The target was thioredoxin domain-containing protein 17, from Endopterygota.

Target sequence: MVSNVEIKGFQEFAKYTQNIDPNGPPVFFYFSGEKSADGNSWCPDCVEAEPIVKAYLTELKKSVIFAYVDVGNREYWKDKACPFRTDSRTRLMVIPTIVKWKGVQRLEGEQCTKRELLQMLFEEED

Starting binder sequence: NLKKKYKKAFYRIYRKAKKSKDLEKLMDKFYKALDKIPENKEKEAKYLYKKYKFKLLKFIVEQSQ

In silico complex, binder last:
């Protein structure tokens, strides 16, 4: 069963990570650019990947938390001082990126559109 | 010996992949990093191994695409 969480901005992300239950389901963060009122992110790669990732998750038989993280607008993201880029827990270089929390596993960019890589990320046991 | 254990485990997966310069660099990076970890730091060696194993498996999947 996939539990969906929506997080907006770095401050919410940081607070969320402080409260993650270490005995709970594994947490995966999907980092994507801010969506406009029409529901589309400014990030074309994120727009492409999101429906693929969500379709994969409907098939997942394992209990996970899927946390959608809105990283902000394009100008905020492109700034080299963006906290999503500089924070040691994320150190993002590209969006979309999927990170398994407290794991070493991540998918970046077009890797997020590859079903075999999604399976490898979401279904790998620690 | 921790280094031998993890190098052997990594190599068993590595040998299945179609070789390339990038893949050889990945193995070299793993072996060099692992060699720097003291024998009494098993948690660090395991963490390093899991990190590089995931990278290696991604290479293998991407080769078949």
């Amino acid at each position: 069963m996939v539990s969906n969480v929506e997080i907006k901005g770095f401050q919410e992300f940081a607070k969320y990570t402080q409260n993650i239950d270490p005995n709970g389901p594994p947490v995966f963060f999907y980092f994507s650019g801010e969506k406009s009122a029409d529901g589309n992110s400014w990030c074309p790669d994120c727009v492409e990947a999101e429906p693929i990732v969500k379709a994969y998750l409907t098939e997942l038989k394992k209990s996970v938390i899927f946390a959608y993280v809105d990283v902000g607008n394009r100008e905020y993201w492109k700034d080299k001082a963006c906290p999503f880029r500089t924070d040691s827990r994320t150190r993002l270089m590209v969006i979309p990126t999927i990170v398994k929390w407290k794991g070493v596993q991540r998918l970046e960019g077009e890797q997020c559109t590859k079903r075999e890589l999604l399976q490898m990320l979401f279904e790998e046991e620690d | 010996n921790l280094k031998k254990k993890y190098k052997k485990a990594f190599y068993r997966i590595y040998r299945k992949a179609k070789k390339s310069k990038d893949l050889e660099k990945l193995m070299d990076k793993f072996y060099k990093a692992l060699d720097k970890i003291p024998e009494n730091k098993e948690k660090e060696a395991k963490y390093l191994y899991k990190k590089y194993k995931f990278k290696l498996l991604k290479f293998i999947v991407e080769q078949s695409q």

All structures here were computed rather than measured, and every verdict on binding is a prediction drawn from a modeled interface.

The first round applied Phe54Ile to the starting design, the initial template, and gave a poorer predicted binder. The swap replaced an aromatic ring in the binder's third helix with a smaller, branched side chain. Neither version could be placed on the target with confidence, so no contact explained the drop.

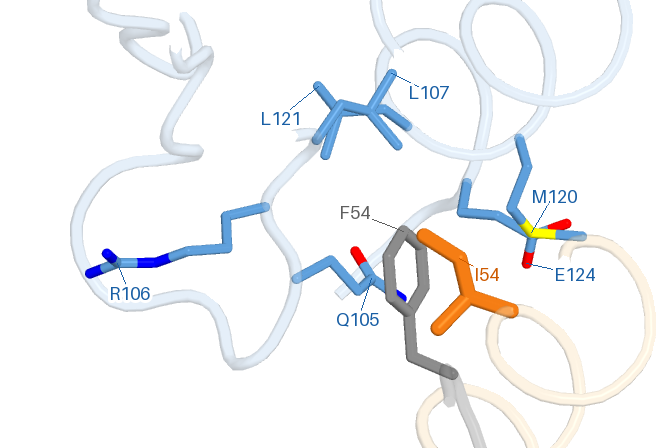
Phe54Ile, with the old side chain in gray, the new one in orange and target residues, including Arg106, Leu107 and Met120, in blue. The close-ups each come from a single predicted structure, whose polar contacts are dashed; the description keeps to bonds found in a majority of the models.

Lys58Glu ranked lower than the template in round 2. It reversed a charge one turn further along the same helix. The binder's position remained uncertain, leaving no basis for blaming a particular repulsion.

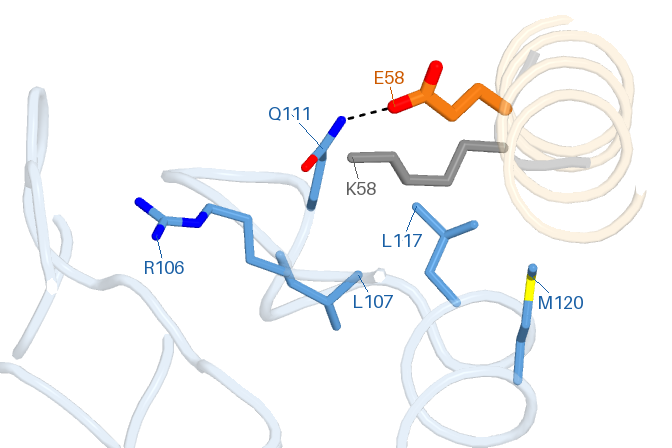
Lys58Glu near the target's Arg106, Gln111 and Leu117.

In round 3, Lys50Pro was inferior by the score. Proline lacks the backbone amide hydrogen that a helix uses for hydrogen bonding, so it may have disturbed the third helix. There was no reliable pose against which to check that idea.

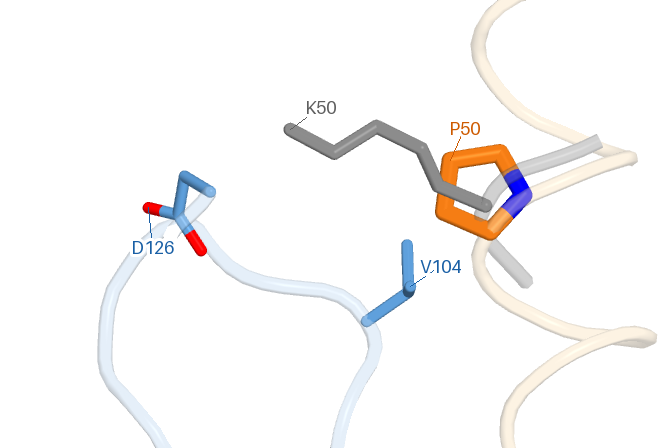
Lys50Pro with the target's Val104 and Asp126.

Round 4 combined Leu57Phe + Lys58Arg + Gln65Asn, and the result ranked lower. These swaps enlarged a hydrophobic residue, kept the positive charge at 58 and shortened the last side chain of the binder. The complex was still ill-defined, and the loss could not be assigned to any one of them.

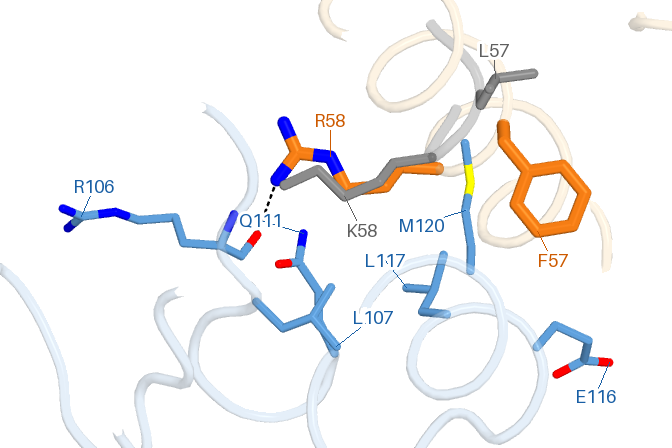
Leu57Phe and Lys58Arg beside the target's Leu107, Leu117 and Met120.

A poorer predicted binder came from Lys58Leu + Val61Ala + Gln65Arg in round 5. Position 58 became hydrophobic while 61 lost bulk and the tail gained a charge. With three simultaneous changes and no trustworthy placement, this said little about leucine itself.

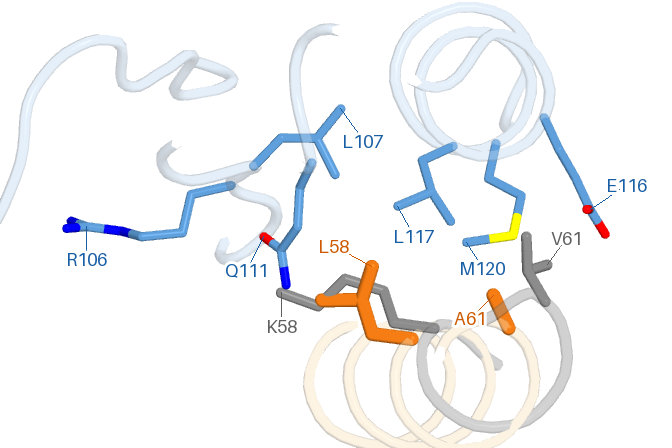
Lys58Leu and Val61Ala near the target's Glu116, Leu117 and Met120.

Phe54Tyr, in round 6, ranked below the template. It kept the ring and added a hydroxyl, a group that is costly to bury without a partner. Whether that mattered was unclear, since the model again did not settle on a binding mode.

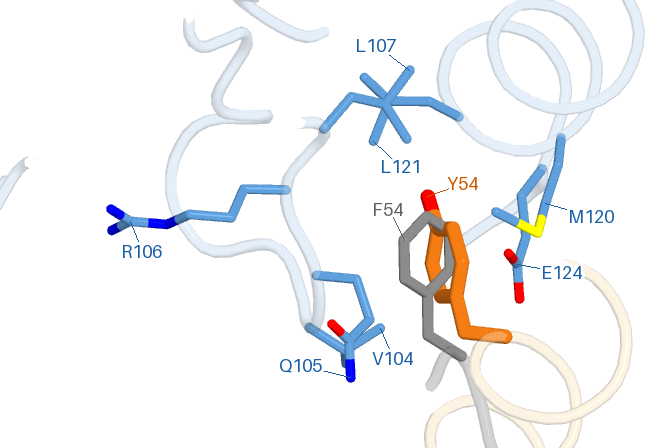
Phe54Tyr with the target's Gln105, Arg106, Leu107 and Met120.

Round 7 tested Phe54Val, which was inferior by the score. Like isoleucine, valine removed the ring and reduced the size of the side chain. The two results suggested that a small aliphatic residue did not suit 54, though neither came with dependable contacts.

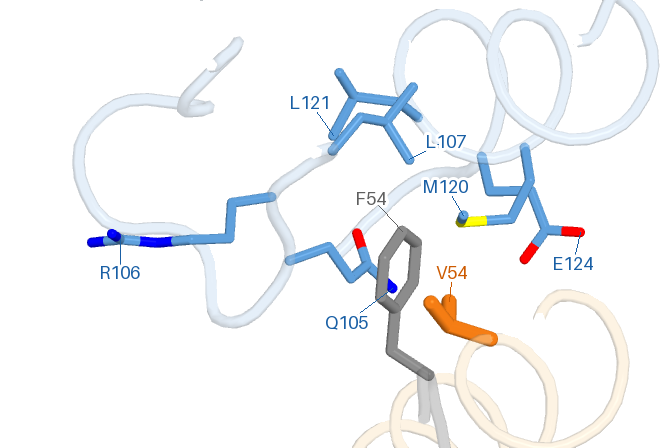
Phe54Val near the target's Leu107, Met120 and Leu121.

With Val61Met in round 8, the design ranked lower. A longer, more flexible hydrophobic side chain left the docking unresolved, and the starting design remained the template.

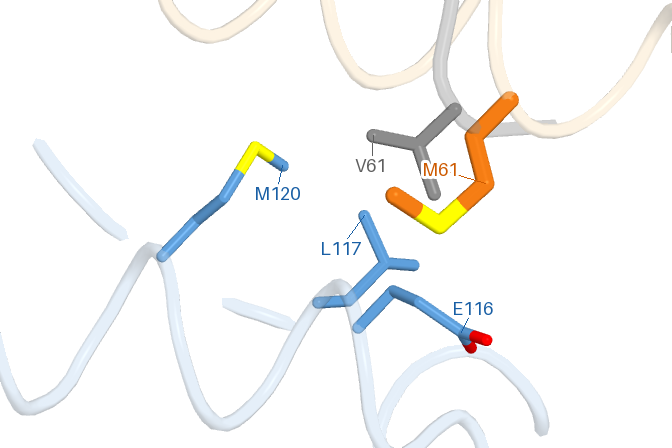
Val61Met alongside the target's Glu116, Leu117 and Met120.

Lys58Val produced a better predicted binder in round 9. The lysine version had no credible pose, whereas this design did, with Val58 resting against Leu117 in a helix of the target. A compact nonpolar side chain plausibly suited that leucine better than charged lysine, glutamate or arginine. Hydrophobicity alone was not shown to be enough, because leucine at 58 had been part of a losing combination. Val58 was carried forward.

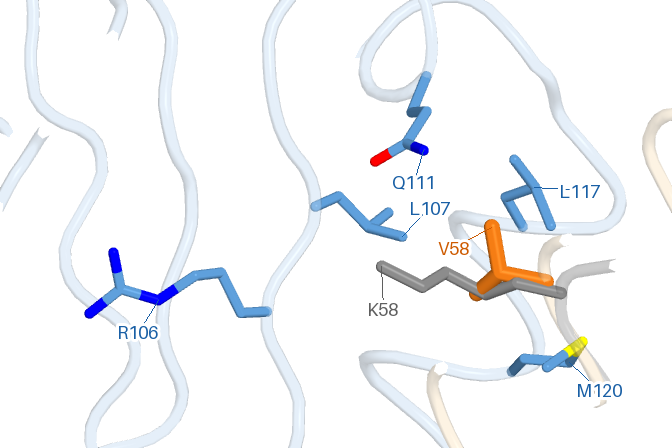
Lys58Val with the target's Leu107, Leu117 and Met120.

In round 10, Phe54Trp ranked far higher than the new template. Phe54 had lain against the target's Gln105, strand residues Arg106 and Leu107, and helix residues Met120 and Leu121. Trp54 kept all of these partners and added a hydrogen bond to the backbone of Arg106.

The indole of tryptophan offers both a broad nonpolar face and an NH donor, which probably suited a site where hydrophobic side chains meet an available backbone group. Isoleucine and valine offer neither a ring nor a donor, and tyrosine holds its donor in a different place, although those three were tested before Val58 was present. Trp54 joined the template.

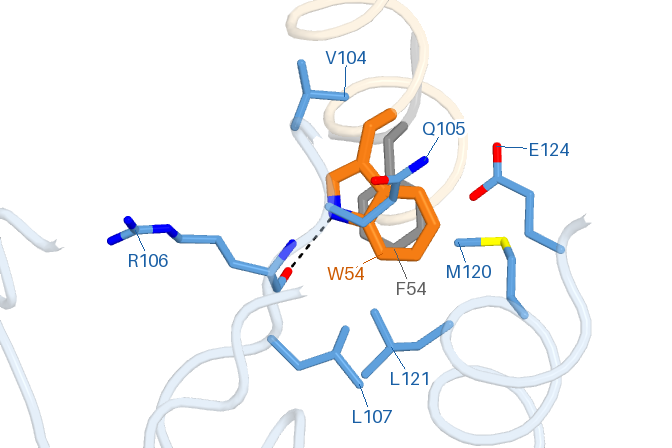
Phe54Trp among the target's Gln105, Arg106, Leu107, Met120 and Leu121.

Ala17Gly left the ranking essentially unchanged in round 11. This binder residue sat in a loop and made no lasting contact with the target as either alanine or glycine, so the lost methyl group apparently mattered little. The template kept Ala17.

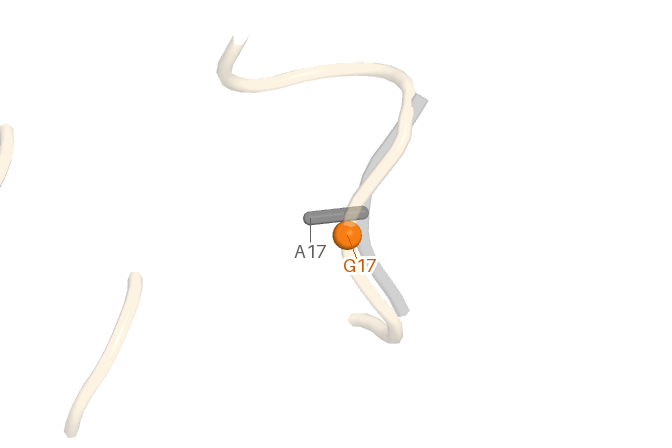
Ala17Gly, with no target residue close enough to be drawn.

Round 12 introduced Lys51Thr + Leu57Lys + Phe59Leu, which proved superior by the score. Thr51 touched the target's loop residue Val104, as Lys51 had, and position 59 made no steady contact before or after. Lys57 preserved the packing that Leu57 had made on the target's Met120 and also formed a salt bridge with Glu124.

Lysine can do both jobs because its hydrocarbon stem can lie on a nonpolar surface while its charged tip reaches an acid. The salt bridge was a plausible source of the gain, but no variant separated the three swaps. All three entered the template.

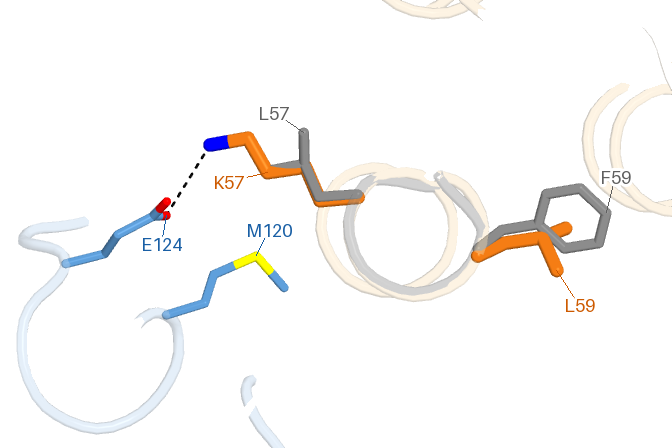
Leu57Lys and Phe59Leu, shown with the target's Met120 and Glu124.

The combination Lys50Ile + Glu62Gly + Gln65Ile was a poorer predicted binder in round 13. Ile50 stayed on the target's Val104, and Ile65 packed against Lys114 and Glu116, which Gln65 had only grazed. However, Gly62 could not make the hydrogen bond from Glu62 to the target's Gln111, and Trp54 lost its contact with Leu107.

Those losses may have outweighed the closer contact at the tail, and glycine also tends to destabilize helices. The share due to each swap was unknown, and none was kept.

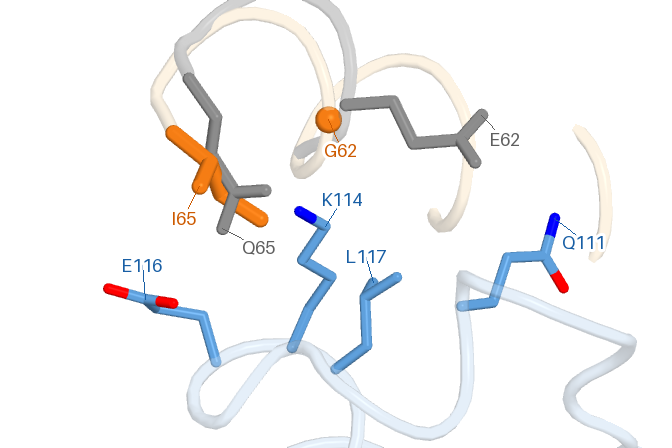
Glu62Gly and Gln65Ile near the target's Gln111, Lys114 and Glu116.

In round 14, Lys50Leu ranked about level with the template. Leucine leaned on the target's Val104 just as lysine had, suggesting that the lysine stem already supplied enough nonpolar surface. A hydrogen bond appeared between the binder's Gln65 and the target's Glu116 without an evident benefit. Lys50 stayed.

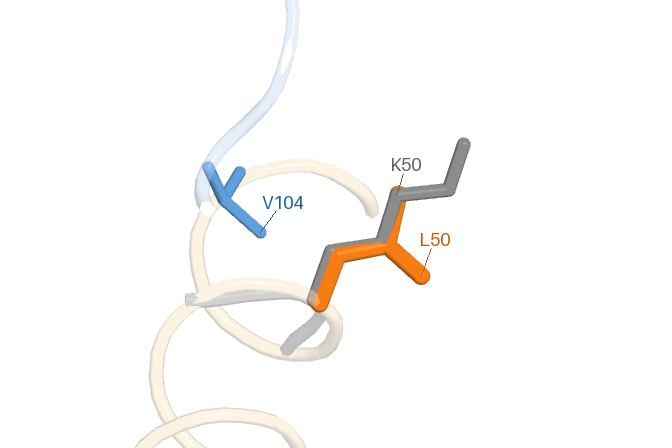
Lys50Leu next to the target's Val104.

Thr51Asn made no clear difference by the score in round 15. Both small polar side chains contacted the target's Val104, so this position seemed tolerant of modest changes in shape. Thr51 was retained.

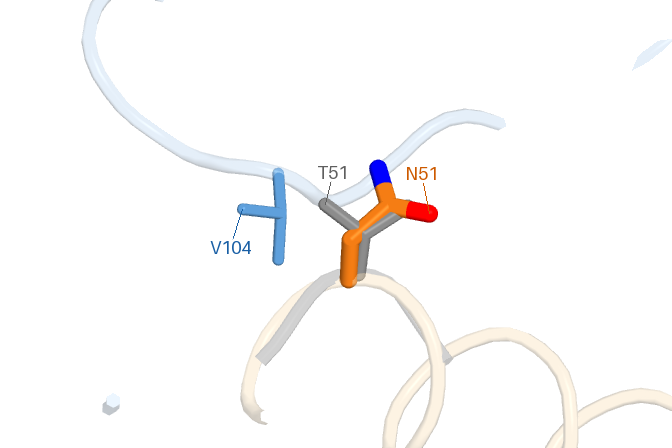
Thr51Asn beside the target's Val104.

Round 16 brought Tyr47Asp + Val58Thr + Val61Lys, and the design ranked far lower. Asp47 only brushed the target's Val104, where Tyr47 had packed. Val58 had been touching both Leu117 and Met120 of the target, but Thr58 kept only Leu117. Lys61 lay against Leu117 and Met120, whereas Val61 had met Glu116 and Leu117.

Elsewhere, the binder's Glu62 gained contact with Leu117, while Thr51 came away from Val104 and Trp54 from Leu107. Each swap put a more polar group against a largely nonpolar surface, which likely unsettled the fit along the helix, though none could be blamed individually.

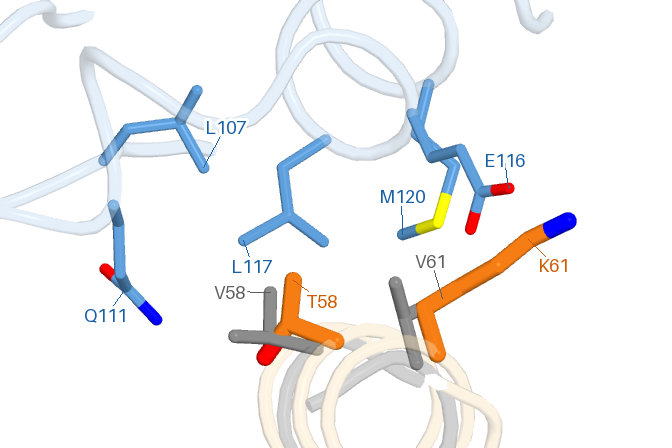
Val58Thr and Val61Lys with the target's Glu116, Leu117 and Met120.

The best design overall was the template from round 12, carrying Lys51Thr + Phe54Trp + Leu57Lys + Lys58Val + Phe59Leu. It was a far better predicted binder than the start and had a confidently modeled interface.

Final binder sequence: NLKKKYKKAFYRIYRKAKKSKDLEKLMDKFYKALDKIPENKEKEAKYLYKTYKWKLKVLIVEQSQ

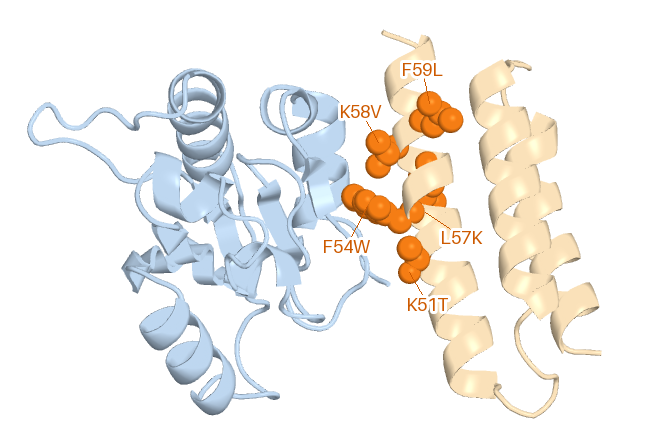
The whole final complex, with the target in pale blue, the binder in pale orange and the side chains that differ from the start as orange spheres.

For this target, the predictions favored one face of the binder's third helix laid across a mostly hydrophobic patch. The best-supported choices, each isolated by a single swap, were tryptophan at 54 and valine at 58. The first covered the target's Gln105 to Leu107, Met120 and Leu121 and hydrogen bonded to the Arg106 backbone, and the second supplied compact nonpolar packing on Leu117 and Met120.

Around them, the favored design had valine at 61 on the target's Glu116 and Leu117, lysine at 57 bridging to Glu124, glutamate at 62 hydrogen bonding to Gln111, and tyrosine at 47 on Val104. Support for these came mostly from combined swaps and was less certain. Positions 50 and 51 also met Val104 but tolerated leucine and asparagine, respectively.

The predictions argued against isoleucine, valine or tyrosine at 54, a charge at 58, methionine at 61 and proline at 50, all judged on designs without a dependable pose. They also disfavored the combination that removed the Glu62 side chain and, strongly, making 47, 58 and 61 more polar together.